Variants of a minibinder against endoribonuclease YbeY

The target was endoribonuclease YbeY from Chloroflexota.

Target sequence: MSYEIFIHADPRYHHKIHDLEMIADTALHYLHAQPGDLTLVLADNETIQQLNNEFAGVNQPTDVLSFPNGDTDVETDRTYYGDIVLSIPFAEEQAREAGHSLKDELTLLILHGILHLLGFEHSDNRERQEMWSLQDEILAHLGSKITSPR

Starting binder sequence: MSEEEKRKRGLSKAFFMFIRMKKKYPDKSDEETIEIAKEKLKKKGIDVVLTDDEKAEFKPLIANIEDVPPQ

Computed backbone of the complex, before any changes:
Amino acid sequence: MSYEIFIHADPRYHHKIHDLEMIADTALHYLHAQPGDLTLVLADNETIQQLNNEFAGVNQPTDVLSFPNGDTDVETDRTYYGDIVLSIPFAEEQAREAGHSLKDELTLLILHGILHLLGFEHSDNRERQEMWSLQDEILAHLGSKITSPR
Amino acid sequence: MSEEEKRKRGLSKAFFMFIRMKKKYPDKSDEETIEIAKEKLKKKGIDVVLTDDEKAEFKPLIANIEDVPPQ
């Protein structure tokens, strides 16, 4: 098994988690990532704000937080990539503002989070172009019509 | 990296290790699971001591998050 995608979710969002495992799995395969695992956490604005405040010092809700790990189990040779926390209500509002579905928005956020776990950044123009290009390629592979925000 | 940033990174690793251990050991108490998470991190050179306040903050965050079986 190349990848295992663990999902933890507020019970209010259990009906919104179809395909998220497949999206993350597809992204990791496309990127030729080493065998390994990650966790998606589906939360509300209050929870993600508390995490953002505790771990990044920013007392505001946000759409996504990424917590890189990178540890490799010496017996299995599997990498734990880390954790991606998504706020469903934040993503719902962003999707509405952007004019696309919640599923399209969550796809964007998961791809962004995975690229961050793999060490990609977007702090300068070269890094942003590389990230956007990879995100757009994976989006097209998944059959999505949207492109990365610019 | 500042000492505050290093502590915050260690705390985030502890929090997410605790979540992973809750899934692996569903029958263990939160306190037992915190200790397992701490030991795993200590073996990797990450010695994080959670204050009672930090443990209290972690518990409500986890109570709203359930393991979702693969479908």
């Amino acid at each position: 098994m190349s990848y295992e995608i663990f999902i933890h979710a507020d019970p209010r969002y259990h009906h919104k988690i179809h395909d998220l495992e497949m999206i993350a799995d597809t992204a990791l395969h496309y990127l030729h990532a080493q065998p390994g695992d990650l966790t998606l956490v589906l939360a509300d604005n209050e929870t993600i704000q508390q995490l953002n405040n505790e771990f990044a010092g920013v007392n505001q809700p946000t759409d996504v937080l990424s917590f890189p790990n990178g540890d490799t189990d010496v017996e299995t040779d599997r990498t734990y990539y880390g954790d991606i926390v998504l706020s469903i209500p934040f993503a719902e509002e962003q999707a509405r503002e952007a004019g696309h579905s919640l599923k399209d928005e969550l796809t964007l956020l998961i791809l962004h989070g995975i690229l961050h776990l793999l060490g990609f950044e977007h702090s300068d123009n070269r890094e942003r172009q590389e990230m956007w290009s990879l995100q757009d390629e994976i989006l097209a592979h998944l059959g999505s019509k949207i492109t990365s925000p610019r | 990296m500042s000492e505050e940033e290093k502590r915050k990174r260690g705390l985030s690793k502890a929090f997410f290790m605790f979540i992973r251990m809750k899934k692996k050991y569903p029958d263990k108490s939160d306190e037992e699971t915190i200790e397992i998470a701490k030991e795993k991190l200590k073996k990797k050179g990450i010695d994080v001591v959670l204050t009672d306040d930090e443990k209290a903050e972690f518990k409500p965050l986890i109570a709203n998050i359930e393991d979702v079986p693969p479908q």

All structures and binding effects described here were predicted by computation, and none was measured.

The first variant put tryptophan in place of the binder's Phe15 and glutamine in place of Leu61. Against the parent, meaning the best design so far and here the starting one, the predicted advantage in binding went to the parent. Neither design could be placed reliably on the target, so contacts offered no explanation.

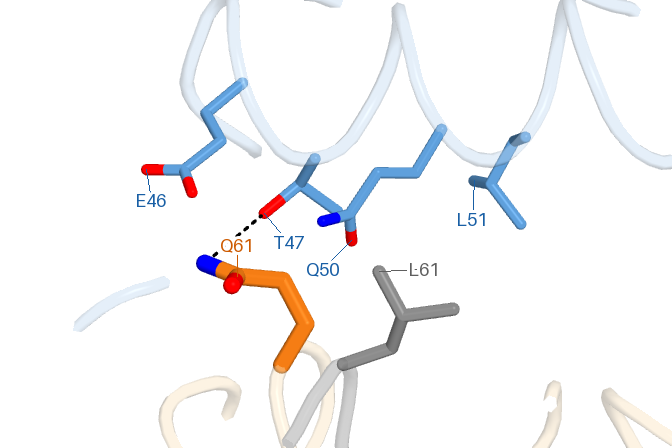
Glutamine in place of Leu61, with the old side chain gray, the new one orange and the target's Glu46, Thr47, Gln50 and Leu51 blue. These views use one predicted model apiece and draw its polar contacts as dashes; some don't hold up in repeat predictions, and the text doesn't count them.

Leucine in place of Ile19, with arginine in place of Lys23, probably left the binder holding the target far more tightly. The model now settled into a definite complex. On the binder's first helix, Leu19 lay against the target's His8, while Arg23 touched the target's Phe6 and His8 and hydrogen bonded to the latter. Leucine suits a helix better than β-branched isoleucine, which may have helped, but the two changes were not separated. This variant became the parent.

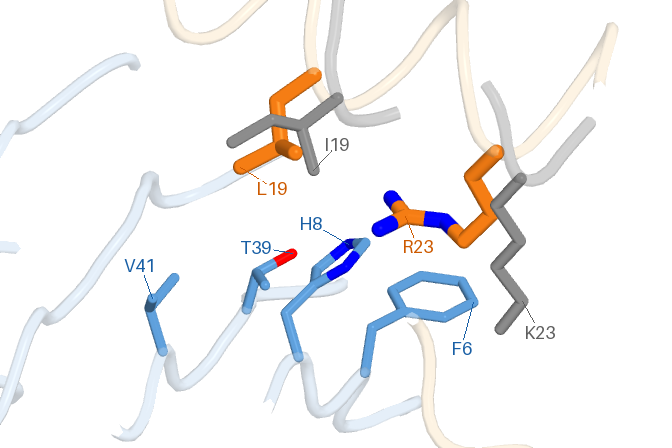
Leucine in place of Ile19 and arginine in place of Lys23, near the target's Phe6, His8, Thr39 and Val41.

Tyrosine in place of Leu61 was likely very detrimental to binding, relative to the parent. Leu61, on the third helix, had rested against the target's Gln50 and Leu51, and with tyrosine no dependable complex emerged. The larger, rigid ring may not have fitted there.

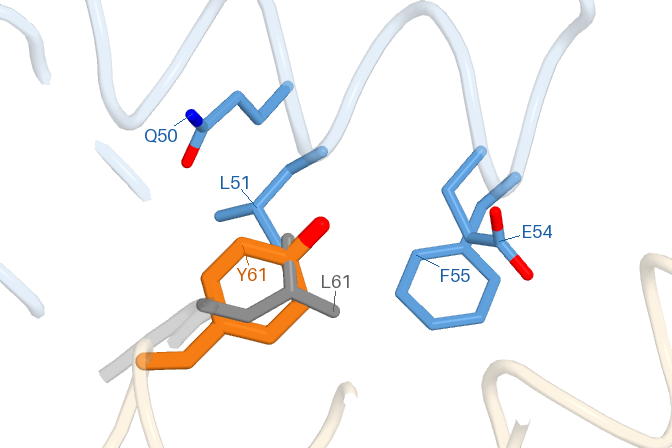
Tyrosine in place of Leu61, near the target's Gln50, Leu51, Glu54 and Phe55.

With serine in place of Arg23, predicted binding remained comparable. Serine lost the contact with the target's Phe6 and the hydrogen bond to His8, which it only grazed. Meanwhile the binder's Arg20 gained a hydrogen bond to the target's Tyr80 and a salt bridge to its Asp83. Either these compensated or Arg23 had contributed little. The parent was kept.

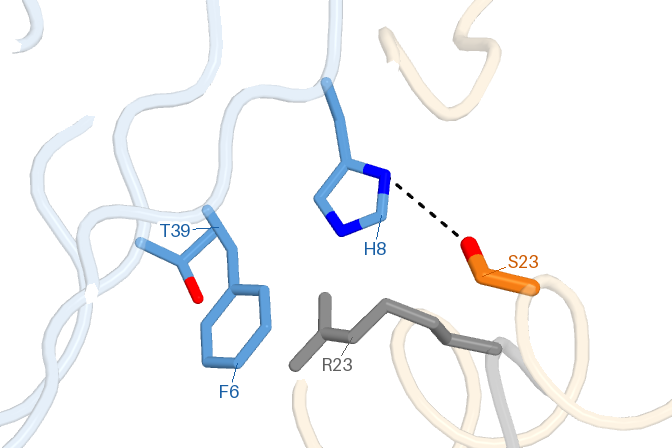
Serine in place of Arg23, near the target's Phe6, His8 and Thr39.

The variant with methionine in place of Phe16 and glutamine in place of Leu19 was expected to bind far less tightly than the parent. Phe16 had nestled among the target's Phe55, Phe67, Asp83 and Val85, and Leu19 had met its His8. The variant had no well-defined placement. Losing the ring from that largely nonpolar patch or making position 19 polar could each have been responsible.

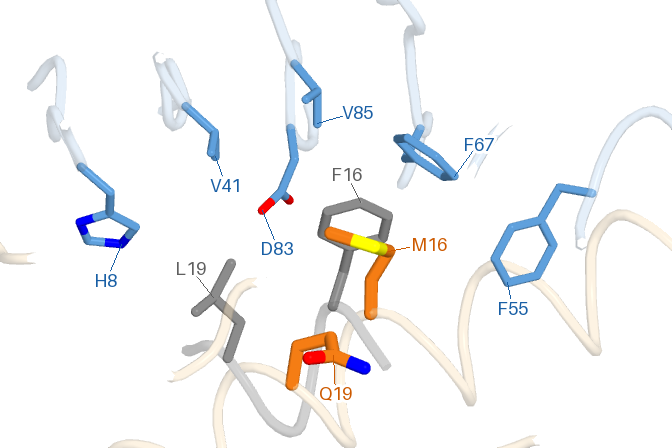
Methionine in place of Phe16 and glutamine in place of Leu19, near the target's His8, Phe55, Phe67 and Val85.

Glutamine in place of Phe16, with isoleucine in place of Leu61, gave the parent a large advantage in predicted binding. The binder again found no reliable position. A polar amide was plausibly a poor partner for the target's Phe55 and Phe67, although altered branching beside its Leu51 may also have mattered.

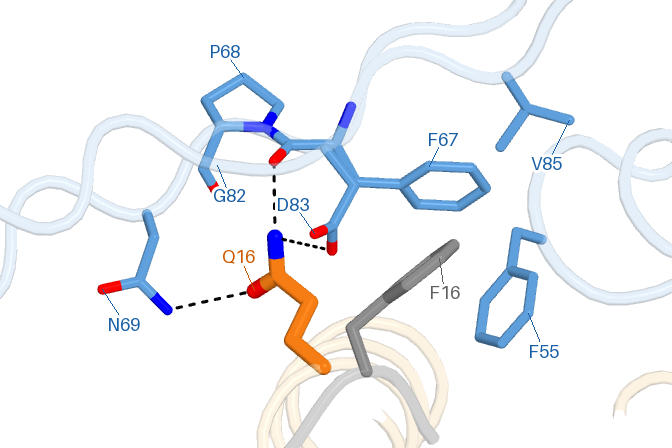
Glutamine in place of Phe16, near the target's Phe55, Phe67, Asp83 and Val85.

Proline in place of Ser12 probably left the binder holding the target less tightly. Like serine, proline touched the target's Phe55 and Phe67, but the binder's Lys8 lost its contact with that same Phe55. Proline cannot donate a backbone hydrogen bond and may have distorted the first helix.

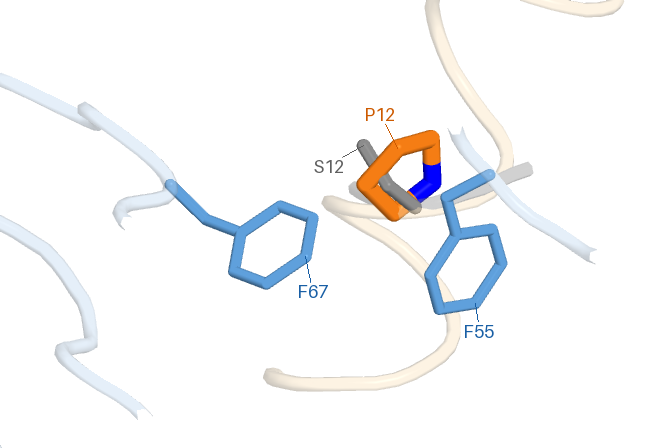
Proline in place of Ser12, near the target's Phe55 and Phe67.

Tyrosine in place of Phe15, with tryptophan in place of Phe16, was likely very harmful to binding. Phe15 had leaned on the target's Leu51 and Phe55, beside the patch occupied by Phe16, and the variant could not be positioned with confidence. Both new residues were aromatic, suggesting that the added hydroxyl, the added bulk or both were poorly accommodated.

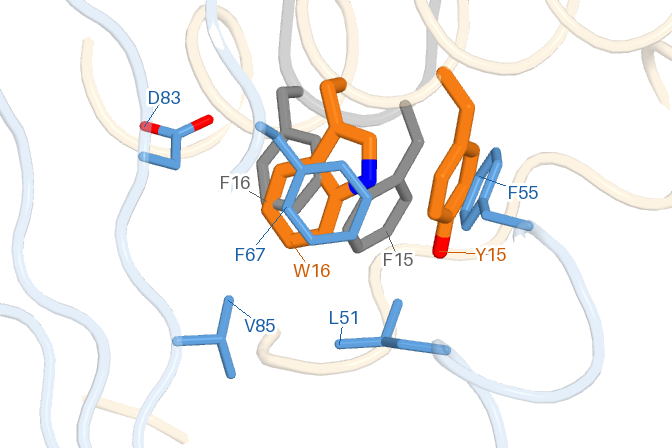
Tyrosine in place of Phe15 and tryptophan in place of Phe16, near the target's Leu51, Phe55, Phe67 and Val85.

With glutamate in place of Leu19, computed binding deteriorated sharply. Where leucine had lain against the target's His8, glutamate yielded no trustworthy complex. This single change showed that position 19 mattered in its own right, perhaps because a charge is costly to bury where a nonpolar side chain fits.

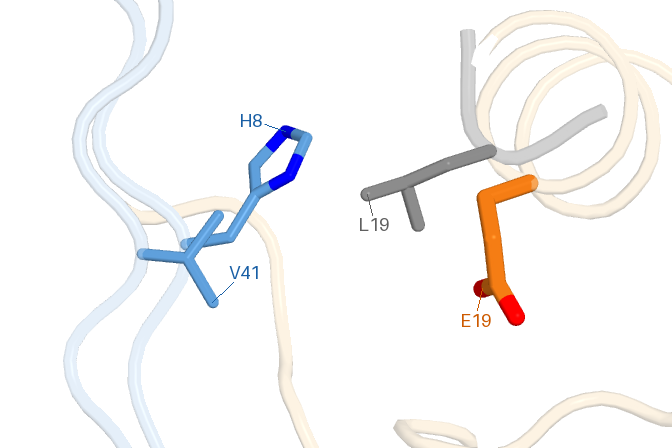
Glutamate in place of Leu19, near the target's His8 and Val41.

The variant with lysine in place of Pro60 was expected to bind far more tightly than the parent. Proline had made no consistent contact, and lysine merely brushed the target's Gln50, too little to explain the gain. Elsewhere the binder's Lys8 reached the target's Glu54 and Gly57, and Arg23 hydrogen bonded to the target's Thr39. Removing proline may have steadied the third helix, which carried Leu61. This variant became the parent.

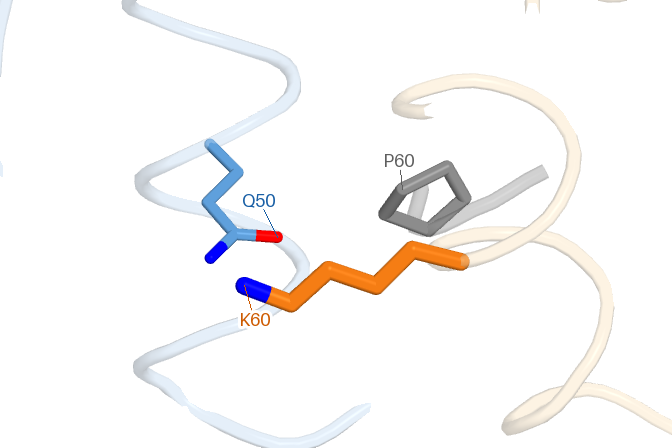
Lysine in place of Pro60, near the target's Gln50.

When serine in place of Arg20 was set against the parent, predicted binding strongly favored the parent. Arginine had lain against the target's Tyr80, whereas serine made no lasting contact. The binder's Phe16 also parted from the target's Phe55, and Lys8 from the target's Glu54 and Gly57, although Ile65 gained contact with the target's His8. Arginine's long reach may have helped seat the first helix.

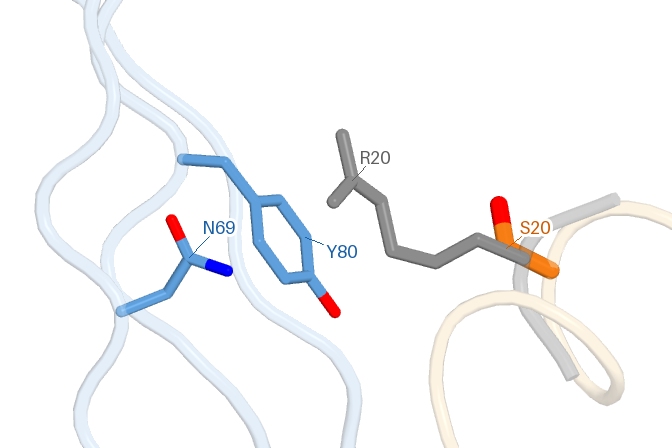
Serine in place of Arg20, near the target's Asn69 and Tyr80.

Histidine in place of Lys44 probably left binding about as tight as before. From the second helix, histidine still touched the target's Asp71 but lost the salt bridge. The binder's Ile65 met the target's His8, while the Lys8 and Arg23 contacts that had arrived with Lys60 disappeared. Neither those contacts nor the salt bridge seemed essential, and the parent was kept.

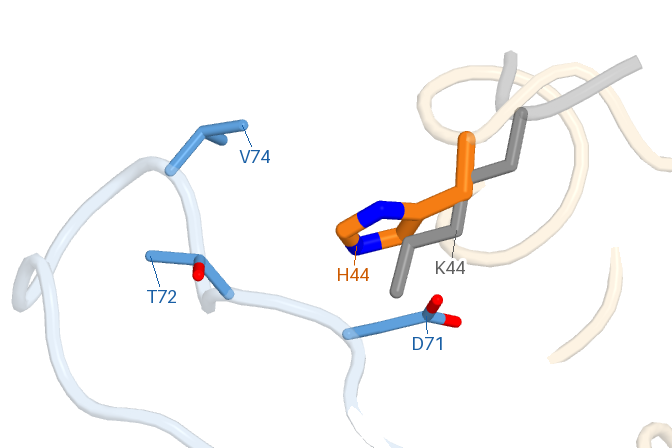
Histidine in place of Lys44, near the target's Asp71, Thr72 and Val74.

Methionine in place of Ser12, with glutamine in place of Leu61, was likely very detrimental to binding. Methionine still touched the target's Phe55 and Phe67, but glutamine only skimmed its Thr47, Gln50, Leu51 and Glu54. The binder's Lys8 lost the target's Phe55, Ala56 and Gly57, while Ile65 gained the target's His8. Looser packing at position 61 or crowding at position 12 could have caused the decline.

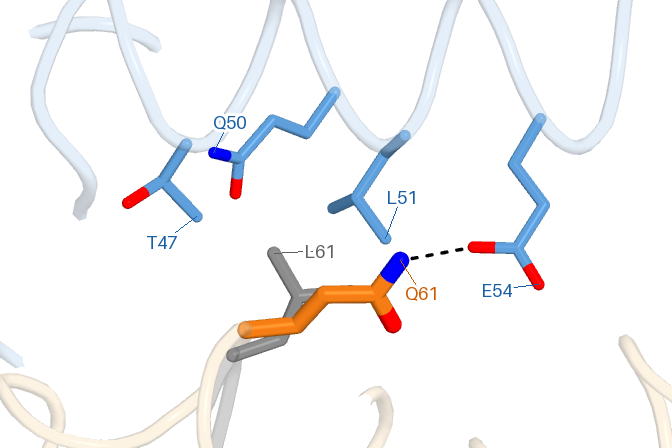
Glutamine in place of Leu61, near the target's Thr47, Gln50, Leu51 and Glu54.

With arginine in place of Phe16 and threonine in place of Leu61, modelled binding deteriorated greatly, and no clear binding arrangement remained. Arginine brought a charge to the position facing the target's Phe55, Phe67 and Val85, and threonine offered less nonpolar surface to its Leu51. Either could have done the damage.

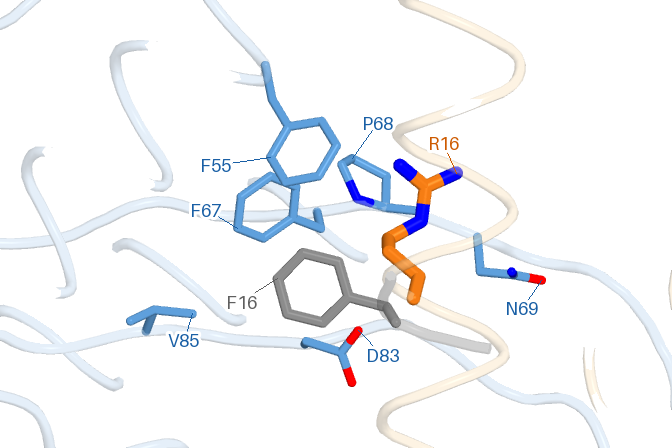
Arginine in place of Phe16, near the target's Phe55, Phe67, Asp83 and Val85.

The variant with tyrosine in place of Asp67 was expected to bind more tightly than the parent. This loop position kept its contact with the target's His8 but lost a backbone hydrogen bond to it, and the binder's Ile65 formed one instead. Lys8 lost touch with the target's Glu54 and Gly57. An aromatic ring may have given the histidine a broader surface to rest against. This variant became the parent.

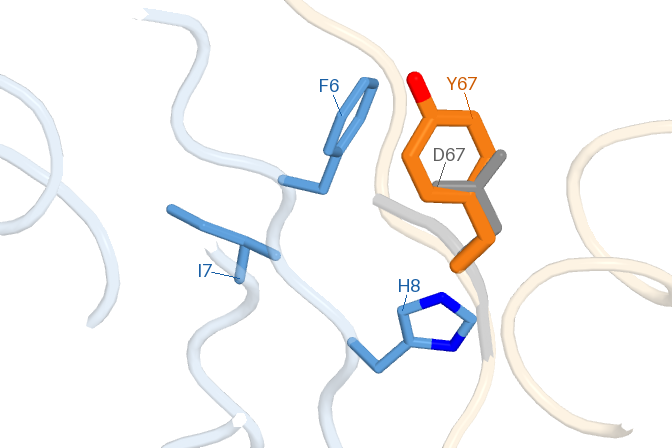
Tyrosine in place of Asp67, near the target's Phe6, Ile7 and His8.

Arginine in place of Lys44 roughly tied with the parent in predicted binding. It preserved both the contact and the salt bridge with the target's Asp71, so one long, positive side chain apparently served as well as the other. The parent was kept.

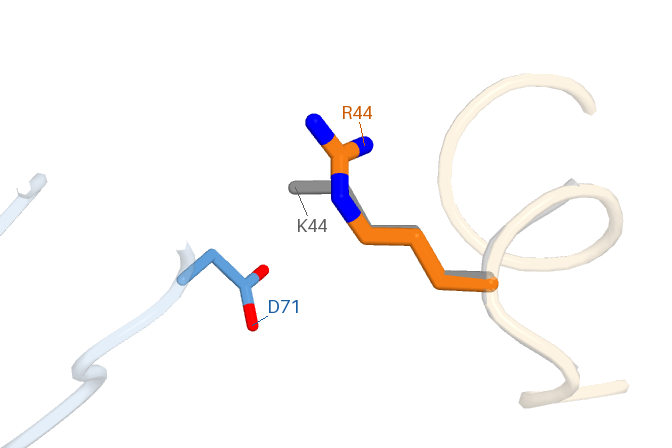
Arginine in place of Lys44, near the target's Asp71.

The best design carried Leu19, Arg23, Lys60 and Tyr67, and was predicted to bind far better than the starting design.

Final binder sequence: MSEEEKRKRGLSKAFFMFLRMKRKYPDKSDEETIEIAKEKLKKKGIDVVLTDDEKAEFKKLIANIEYVPPQ

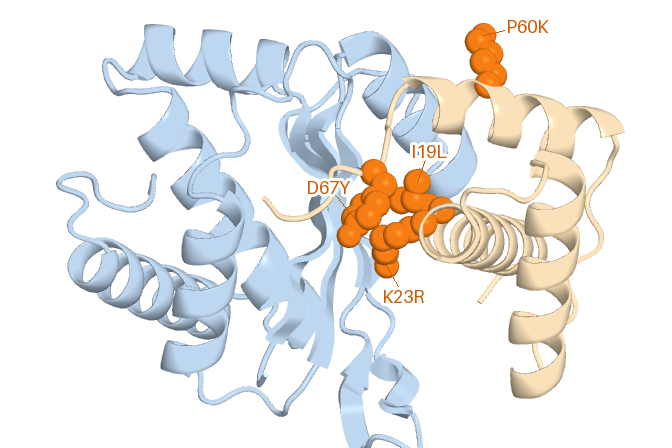
The whole final complex, with the target pale blue, the binder pale orange and the side chains that differ from the start as orange spheres.

The predictions favored a binder that covered the target's Leu51, Phe55, Phe67 and Val85 with closely fitting nonpolar side chains: phenylalanine at binder positions 15 and 16 and leucine at 61, supported by Leu11 and Phe58. Every variant that altered position 15, 16 or 61 fared worse, although only 61 was changed alone. Around the target's His8, the predictions favored leucine at 19 and tyrosine at 67, with the binder's Asn64, Glu66 and Val68 pairing backbone to backbone with the target's Asp10, Ala9 and Ile7. They also favored a long arginine at 20, reaching the target's Tyr80, and lysine over proline at 60, while positions 23 and 44 tolerated the alternatives tried. They weighed against helical prolines at 12 and 60, a negative charge at 19, a short side chain at 20 and a bulky ring at 61, and, less certainly, against polar or larger replacements for the two phenylalanines at 15 and 16.